# Side-chain swaps in a minibinder against nitrogen regulatory protein PII

The target is nitrogen regulatory protein PII from Negativicoccus succinicivorans.

Target sequence: MRESCYWIMVFVLNHGEGADLSAAFHHEHVSGVTVMPAKGSISNSFLAKLGMREIRKDLVFAIEERERARVLLPQMVERFKLVKKNRGIAYALPITGIYGSHALNECKVEKEEGEDIMWQVIYTVVDKGGANAVIESAGAAGARGGTILRGRGSASRNTTMIFDFPIEPEKEVVMVLAPQEKVQSIVGAISNKLHIDEPGHGIIFVQDVAAAYGLVEQK

Starting binder: MNLSKFSSVILLLFIIALASGGETDDPEKAGIPIYASEEQKEEVKKLYKEARKKAKEFLKEFLQ

In silico complex, binder last:
């Protein structure tokens, strides 16, 4: 008999809201919650021309059975108002292969009920100082912004640890959530900007997501 | 030592191994597109093997 499918739920929230989400998950008996610091960056060129805006964010990971996560994820999206401008994003990654040696179609990514768009997350790993170039090139290709992970990799002390990996001081990671049809152009723009085919310039990973929220259209 | 200093890449590879099933030591064979130089791709494969081991250990502990 097969085990239940699980999701990794990922939330990018405003600073301080990670603890609130962790408490909410605790009330829902979700035990695998990690909170860590991150930065949000908007690709809007007007604010970038003003010499900023990285905004402090809390990155939250939570693991739960898929059917329960299908309920909890939109509930937390609503509670933290992620569909509103400048609030944050949420997405889910399916855990596949957890129960054996063969890929299980039952646990693979599928279009969410009521969703017309497949989503992917683009991770770009660059040397320290390179994250802004990634955000700008991705924005030029249609990305709305990204989440930047820098330095000090330890999770918050006030959370249940499920990931205990520090981020290297010399690296930055940029996460960009995008519709599947835009991913090739976004990856192309980042690749060209970074000269990715040359040694030591960076690494891009692309991953399917099972669900995505908080993607407000902007002018 | 030195090998434990690549934590940010290892973290991403750990998440990828959790999500992609971890059936192979090569994330591209697991269906994860990677864009990098060939030299960097070889380094990623080495780190992915470590990340797979940690993902398997985590899943065994978490699911008990």
């Amino acid at each position: 008999m097969r085990e239940s499918c699980y999701w990794i739920m990922v939330f990018v929230l405003n600073h301080g809201e990670g603890a609130d989400l962790s408490a909410a998950f605790h009330h829902e008996h979700v035990s695998g919650v990690t909170v860590m610091p991150a930065k949000g960056s908007i690709s809007n060129s007007f604010l970038a021309k003003l010499g900023m805006r990285e905004i402090r964010k809390d990155l939250v990971f939570a693991i739960e059975e898929r059917e329960r996560a299908r309920v909890l994820l939109p509930q937390m999206v609503e509670r933290f108002k992620l569909v509103k401008k400048n609030r944050g994003i949420a997405y889910a990654l399916p855990i596949t292969g957890i129960y054996g040696s063969h890929a299980l179609n039952e646990c693979k990514v599928e279009k969410e009920e009521g969703e017309d768009i497949m989503w992917q997350v683009i991770y770009t790993v660059v040397d320290k100082g390179g994250a802004n170039a990634v955000i700008e090139s991705a924005g030029a290709a249609g990305a709305r912004g990204g989440t930047i992970l820098r330095g000090r990799g330890s999770a918050s002390r006030n959370t249940t640890m499920i990931f205990d990996f520090p981020i290297e001081p010399e690296k930055e990671v940029v996460m960009v959530l995008a519709p599947q049809e835009k991913v090739q152009s976004i990856v192309g723009a980042i690749s060209n900007k970074l000269h990715i085919d040359e040694p030591g310039h960076g690494i891009i990973f692309v991953q399917d997501v099972a669900a995505a929220y908080g993607l407000v259209e902007q002018k | 030592m030195n090998l434990s200093k690549f934590s940010s890449v290892i973290l991403l590879l750990f998440i990828i191994a959790l999500a992609s099933g971890g059936e192979t030591d090569d994330p591209e064979k697991a269906g994860i597109p990677i864009y990098a130089s060939e030299e960097q791709k070889e380094e990623v494969k080495k780190l992915y093997k470590e990340a797979r081991k940690k993902a398997k250990e985590f899943l065994k502990e978490f699911l008990q």

Every structure and binding outcome here is a computer prediction, not a measurement.

## Variant 1

L13->F + Q40->D + L63->R is predicted to improve binding over the starting design, and becomes the current lead. In the binder's second helix, D40 keeps glutamine's contact with target I203, adds P199 and hydrogen-bonds to the backbone of G200. A short carboxylate plausibly suits this target loop. Binder R63 gains a salt bridge to target E3, while F13, in the first helix, meets target F205 as leucine did. No single swap can take the credit.

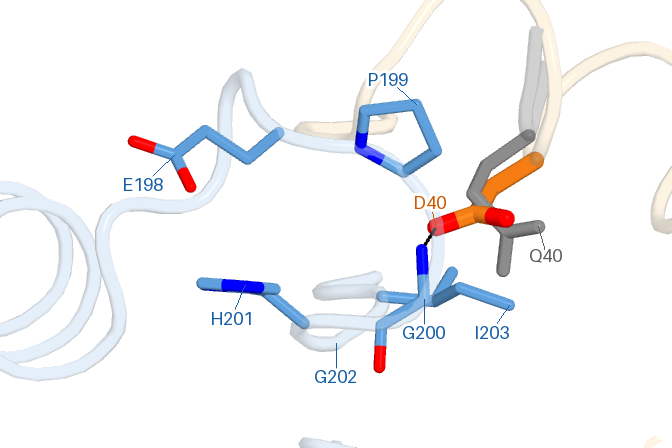
Binder Q40->D beside target P199, G200 and I203, with the old side chain gray, the new one orange and target residues blue. Here and below, any dashes link polar atoms that lie close in one sampled model; only those that persist from model to model count as bonds in the text.

## Variant 2

L12->I + G21->M + A51->L + L59->D scores below the current lead. Binder I12 retains target Y123, V173 and F205 and adds L149, so it shows no obvious defect. In the second helix, D59 loses leucine's contact with target I95 and sets a charge against nonpolar I98, a likelier cost.

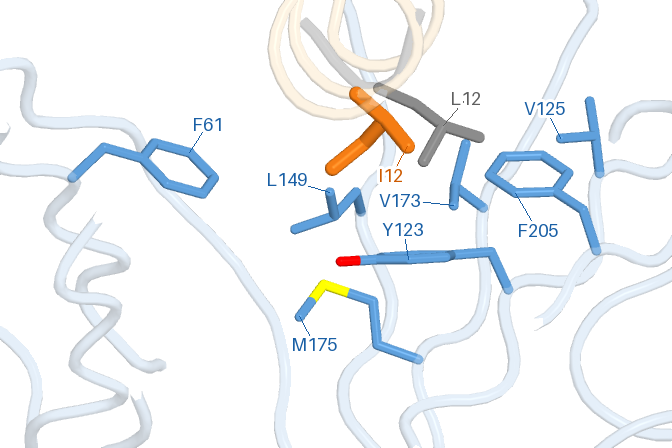
Binder L12->I among target Y123, L149, V173 and F205.

## Variant 3

With S4->A + D40->E + E50->D, predicted binding is weaker. Binder A4 keeps a backbone hydrogen bond to target A155 but loses T160, and the shorter D50 only grazes target F165. E40 makes the same contacts as aspartate, so any penalty for its extra length goes unexplained.

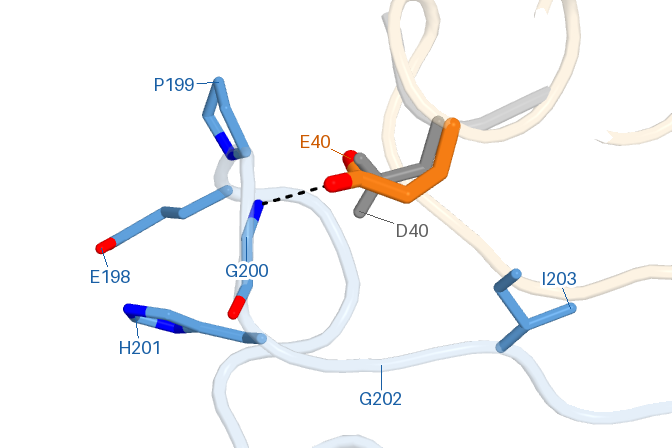
Binder D40->E beside target P199, G200 and I203.

## Variant 4

I10->H + E57->D is predicted to impair binding. In the first helix, I10 lies against target F163 and F165, whereas the more polar histidine keeps only F165. Shortening binder E57 removes its contact with target M161. Either swap may loosen the hold on this hydrophobic stretch.

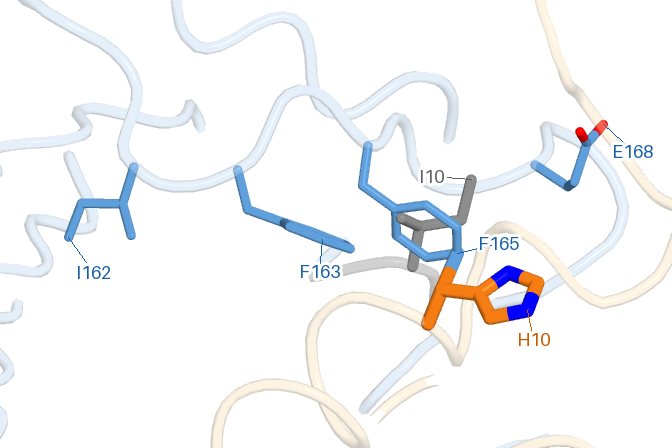
Binder I10->H near target F163 and F165.

## Variant 5

Predicted affinity is lower for D40->G + R63->L. Glycine gives up the contact with target P199 and the hydrogen bond to G200, and its flexibility may also unsettle the binder's second helix. L63 still touches target Y6 but cannot form the salt bridge to E3. This variant alone cannot separate the losses.

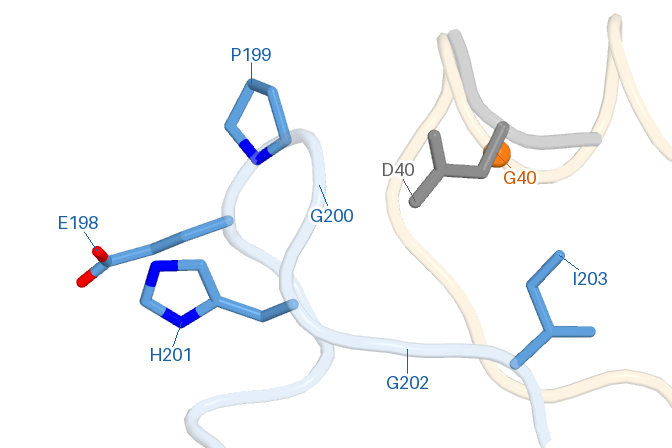
Binder D40->G next to target P199, G200 and I203.

## Variant 6

K5->Q + A36->S is predicted to weaken binding. Binder K5 has only a glancing contact to lose, and S36, in the loop between the helices, touches target I203 as alanine does. A hydroxyl may be less welcome beside isoleucine, and binder S4 loses its backbone bond to target A155, but the cause is unclear.

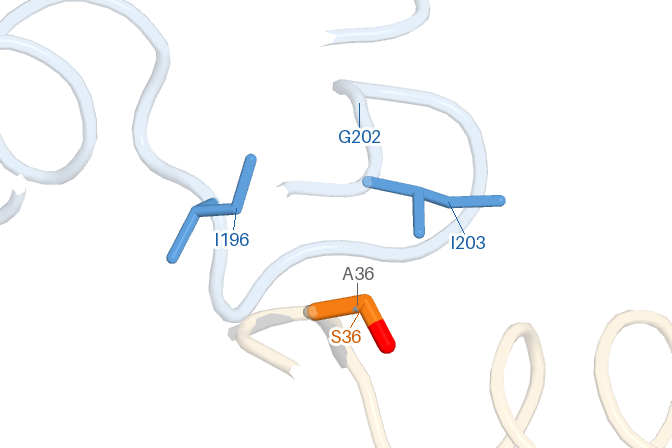
Binder A36->S near target I196, G202 and I203.

## Variant 7

F6->R + P33->L + F58->M scores far below the current lead. The variant cannot be placed reliably on the target, so only the old contacts offer clues. Binder F6 nestles among target residues including T34, M36 and F163, where a charge may fit poorly. P33 pairs its backbone with target V206, and F58 rests on target I63, so separate parts of the interface change at once.

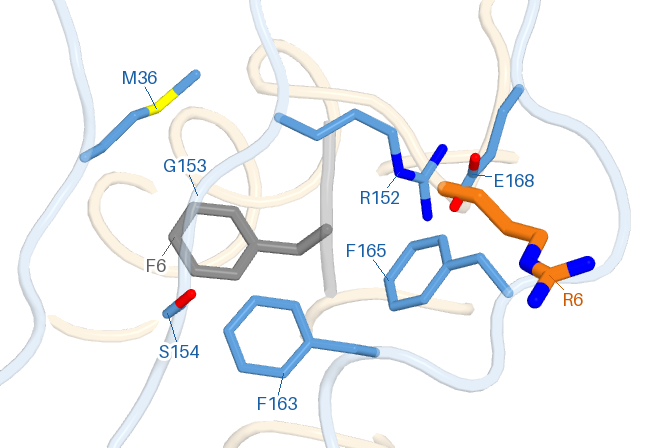
Binder F6->R near target M36, G153 and F163, with the variant laid onto the earlier design's pose.

## Variant 8

S4->K + I16->L is predicted to strengthen binding, and both swaps join the current lead. In the first helix, L16 keeps target F205 and also reaches Q207. Leucine branches farther from the backbone than isoleucine, which generally favors a helix and may fit this target strand better. Binder K4 loses serine's contacts with target A155 and T160, suggesting that they are dispensable.

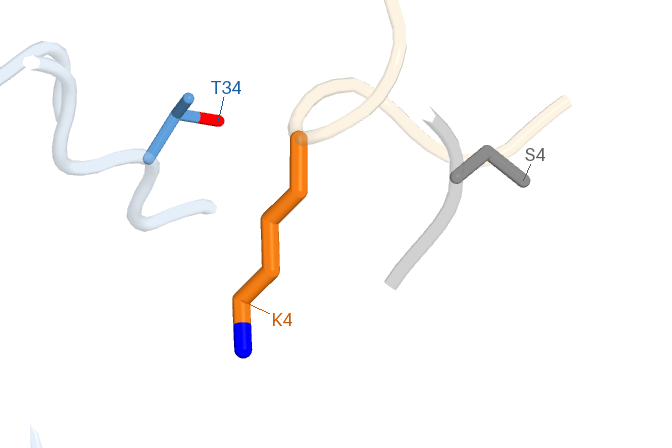
Binder S4->K with target T34, the old binder laid onto the new pose.

## Variant 9

Predicted binding is much weaker with L11->A + P33->L. Binder A11 still touches target M36 but no longer reaches F61, probably leaving a gap in the hydrophobic packing. L33 preserves proline's packing and backbone bond with target V206. Although P33->L also appears in variant 7, its contacts reveal no fault.

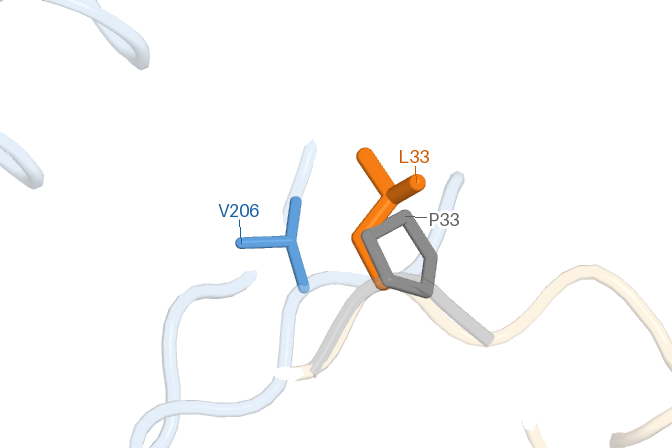
Binder P33->L beside target V206.

## Variant 10

F13->D + I32->V is predicted to impair binding severely. No dependable bound structure emerges. In the current lead, F13 in the first helix and I32 in the loop both lean on target F205. Putting a carboxylate by that ring while shortening another of its partners plausibly disrupts a shared hydrophobic patch.

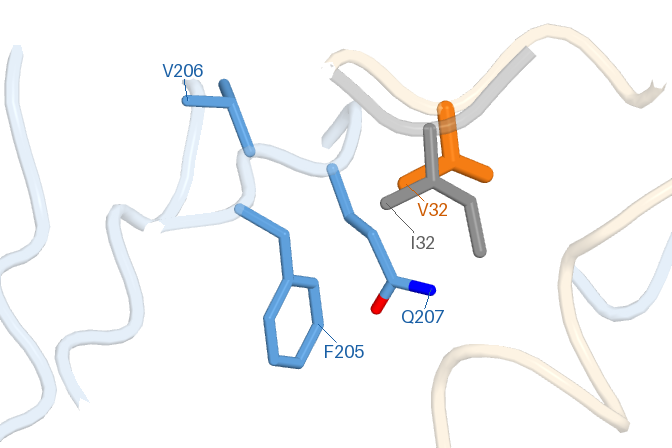
Binder I32->V near target F205, V206 and Q207.

## Variant 11

For L18->A + A36->R, predicted affinity is lower. Near the end of the first helix, A18 keeps target I95 and the backbone bond to T96, but loses I8 and the bond to G97. Alanine seems too short to fill this nonpolar site. Binder R36 still contacts target I203, though its bulk and charge may also carry a cost.

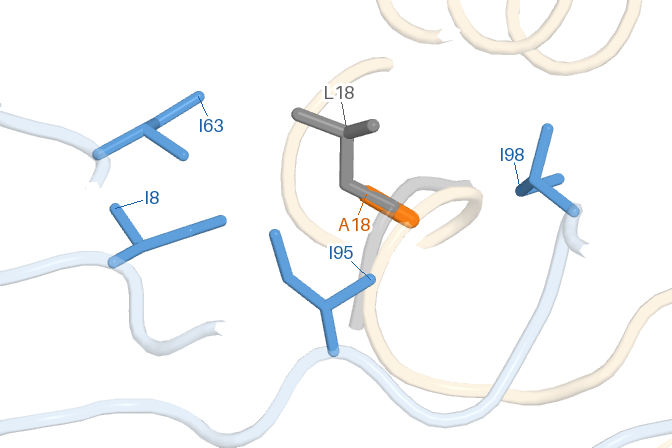
Binder L18->A among target I8, I63, I95 and I98.

## Variant 12

A17->L + L18->A + F62->M + R63->S scores below the current lead. The binder shifts, and L17 gains target F205 and Q207 while A18 loses steady contact altogether. M62 keeps target I63 but lacks phenylalanine's contacts with Y6 and G32. The new packing apparently fails to repay these losses.

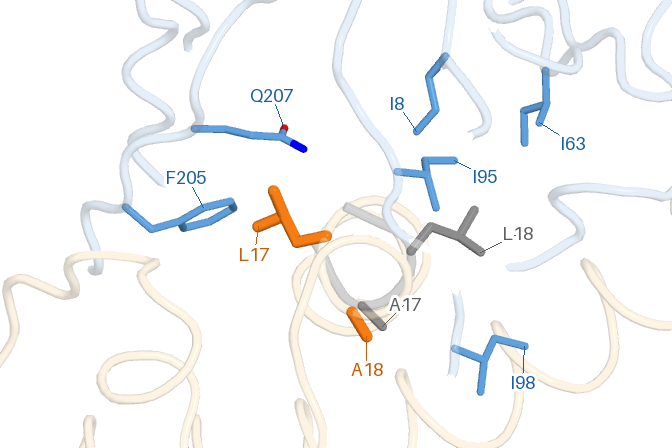
Binder L18->A + A17->L with target I8, I95, F205 and Q207.

## Variant 13

P33->Q + R63->L scores above the current lead and replaces it. Binder Q33 keeps the packing and backbone bond with target V206, so proline is not required there. By this stage R63 has no salt bridge and merely brushes target Y99, whereas leucine restores packing against target Y6, a possible source of the gain. R63->L also appears in variant 5, which hints that D40->G is the liability there, although the backgrounds differ.

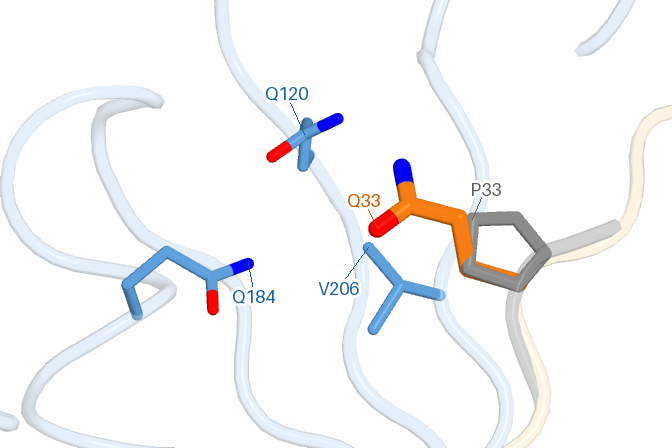
Binder P33->Q near target Q120, Q184 and V206.

## Variant 14

With L18->K + S20->R + S37->D + F58->Q, predicted affinity is far lower. The modelled complex is too uncertain to show new contacts. In the current lead, L18 touches target I8 and I95, and F58 touches target I63 and I162, surfaces that probably suit lysine and glutamine poorly. The other swaps add charge where binder S20 bonds to target T96 and G97, and where binder S37 lies against the target's acidic D197 and E198, which could repel aspartate.

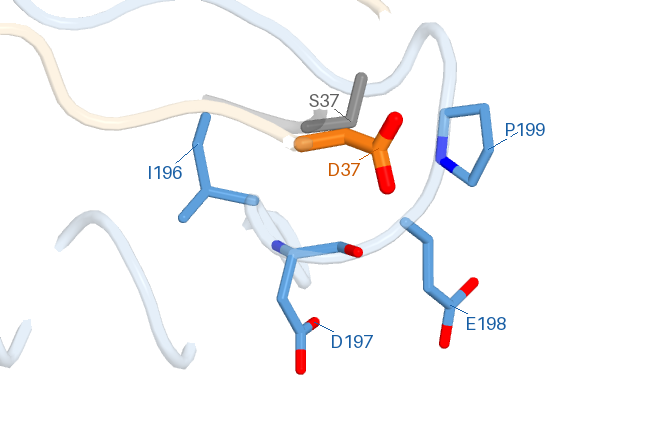
Binder S37->D beside target I196, D197, E198 and P199.

## Variant 15

Predicted binding is stronger with F13->L + G22->S + K29->E + I34->T, which becomes the current lead. Binder L13 and T34 both retain target F205. In the loop, S22 only skims target Y99, and E29, like the lysine before it, has no steady partner.

The larger change is a shift in the binder's position: F6 leaves target M36 and G153, while S7 and S8 gain hydrogen bonds to target P166 and E168, respectively. This reseating may underlie the gain, which the swapped residues' own contacts do not explain.

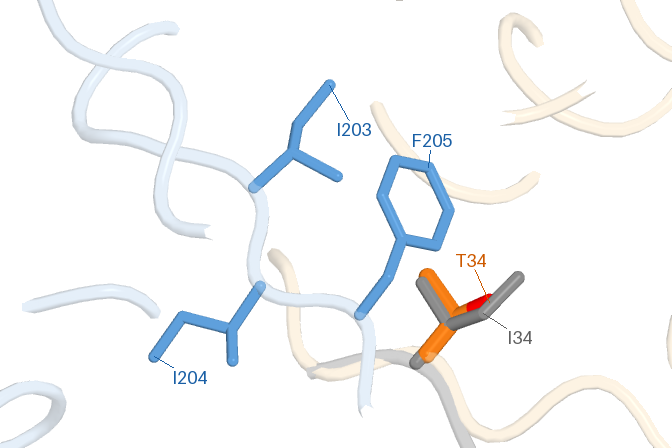
Binder I34->T beside target I203, I204 and F205.

## The resulting design

Variant 15 is the best design overall, with predicted binding far stronger than at the start. It carries S4->K + I16->L + G22->S + K29->E + P33->Q + I34->T + Q40->D, while positions 13 and 63 have returned to leucine.

Final binder: MNLKKFSSVILLLFILALASGSETDDPEEAGIQTYASEEDKEEVKKLYKEARKKAKEFLKEFLQ

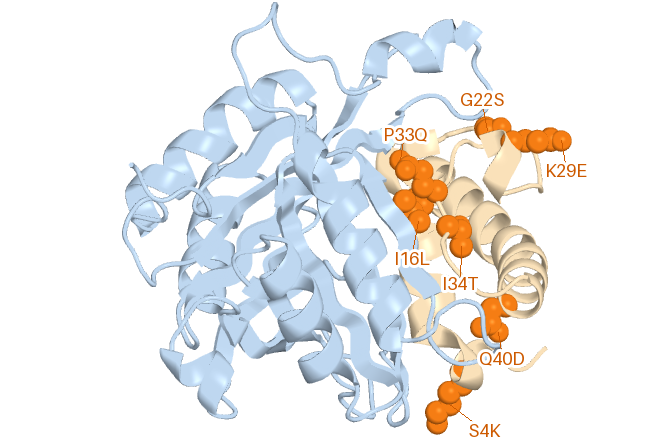
The whole final complex, with the target pale blue, the binder pale orange and side chains that differ from the start as orange spheres.

## What this target wants from a binder

The predictions favor a largely hydrophobic first helix. Binder I10, L11 and F14 cover target F163 and F165; V9, L12, L13 and L16 gather around target F205; and L18 meets target I95. Either leucine or phenylalanine serves at position 13. Large nonpolar side chains also appear to suit the end of the second helix, where F58, F62 and L63 cover target I63 and Y6.

Hydrogen bonds complement this packing. The backbones of binder Q33, Y35 and S37 pair with target V206, I204 and I196, and the small polar S7 and S8 engage the target loop around E168. Aspartate is the favored residue at binder position 40, beside the backbone of target G200.

The predictions disfavor variants that trim binder L11 or L18 to alanine, put polar or charged groups at 10, 13, 18 or 59, or replace F6, A36 or F58. Leucine at 33 and aspartate at 37 also warrant caution. Because every variant combines swaps, each of these preferences remains an inference.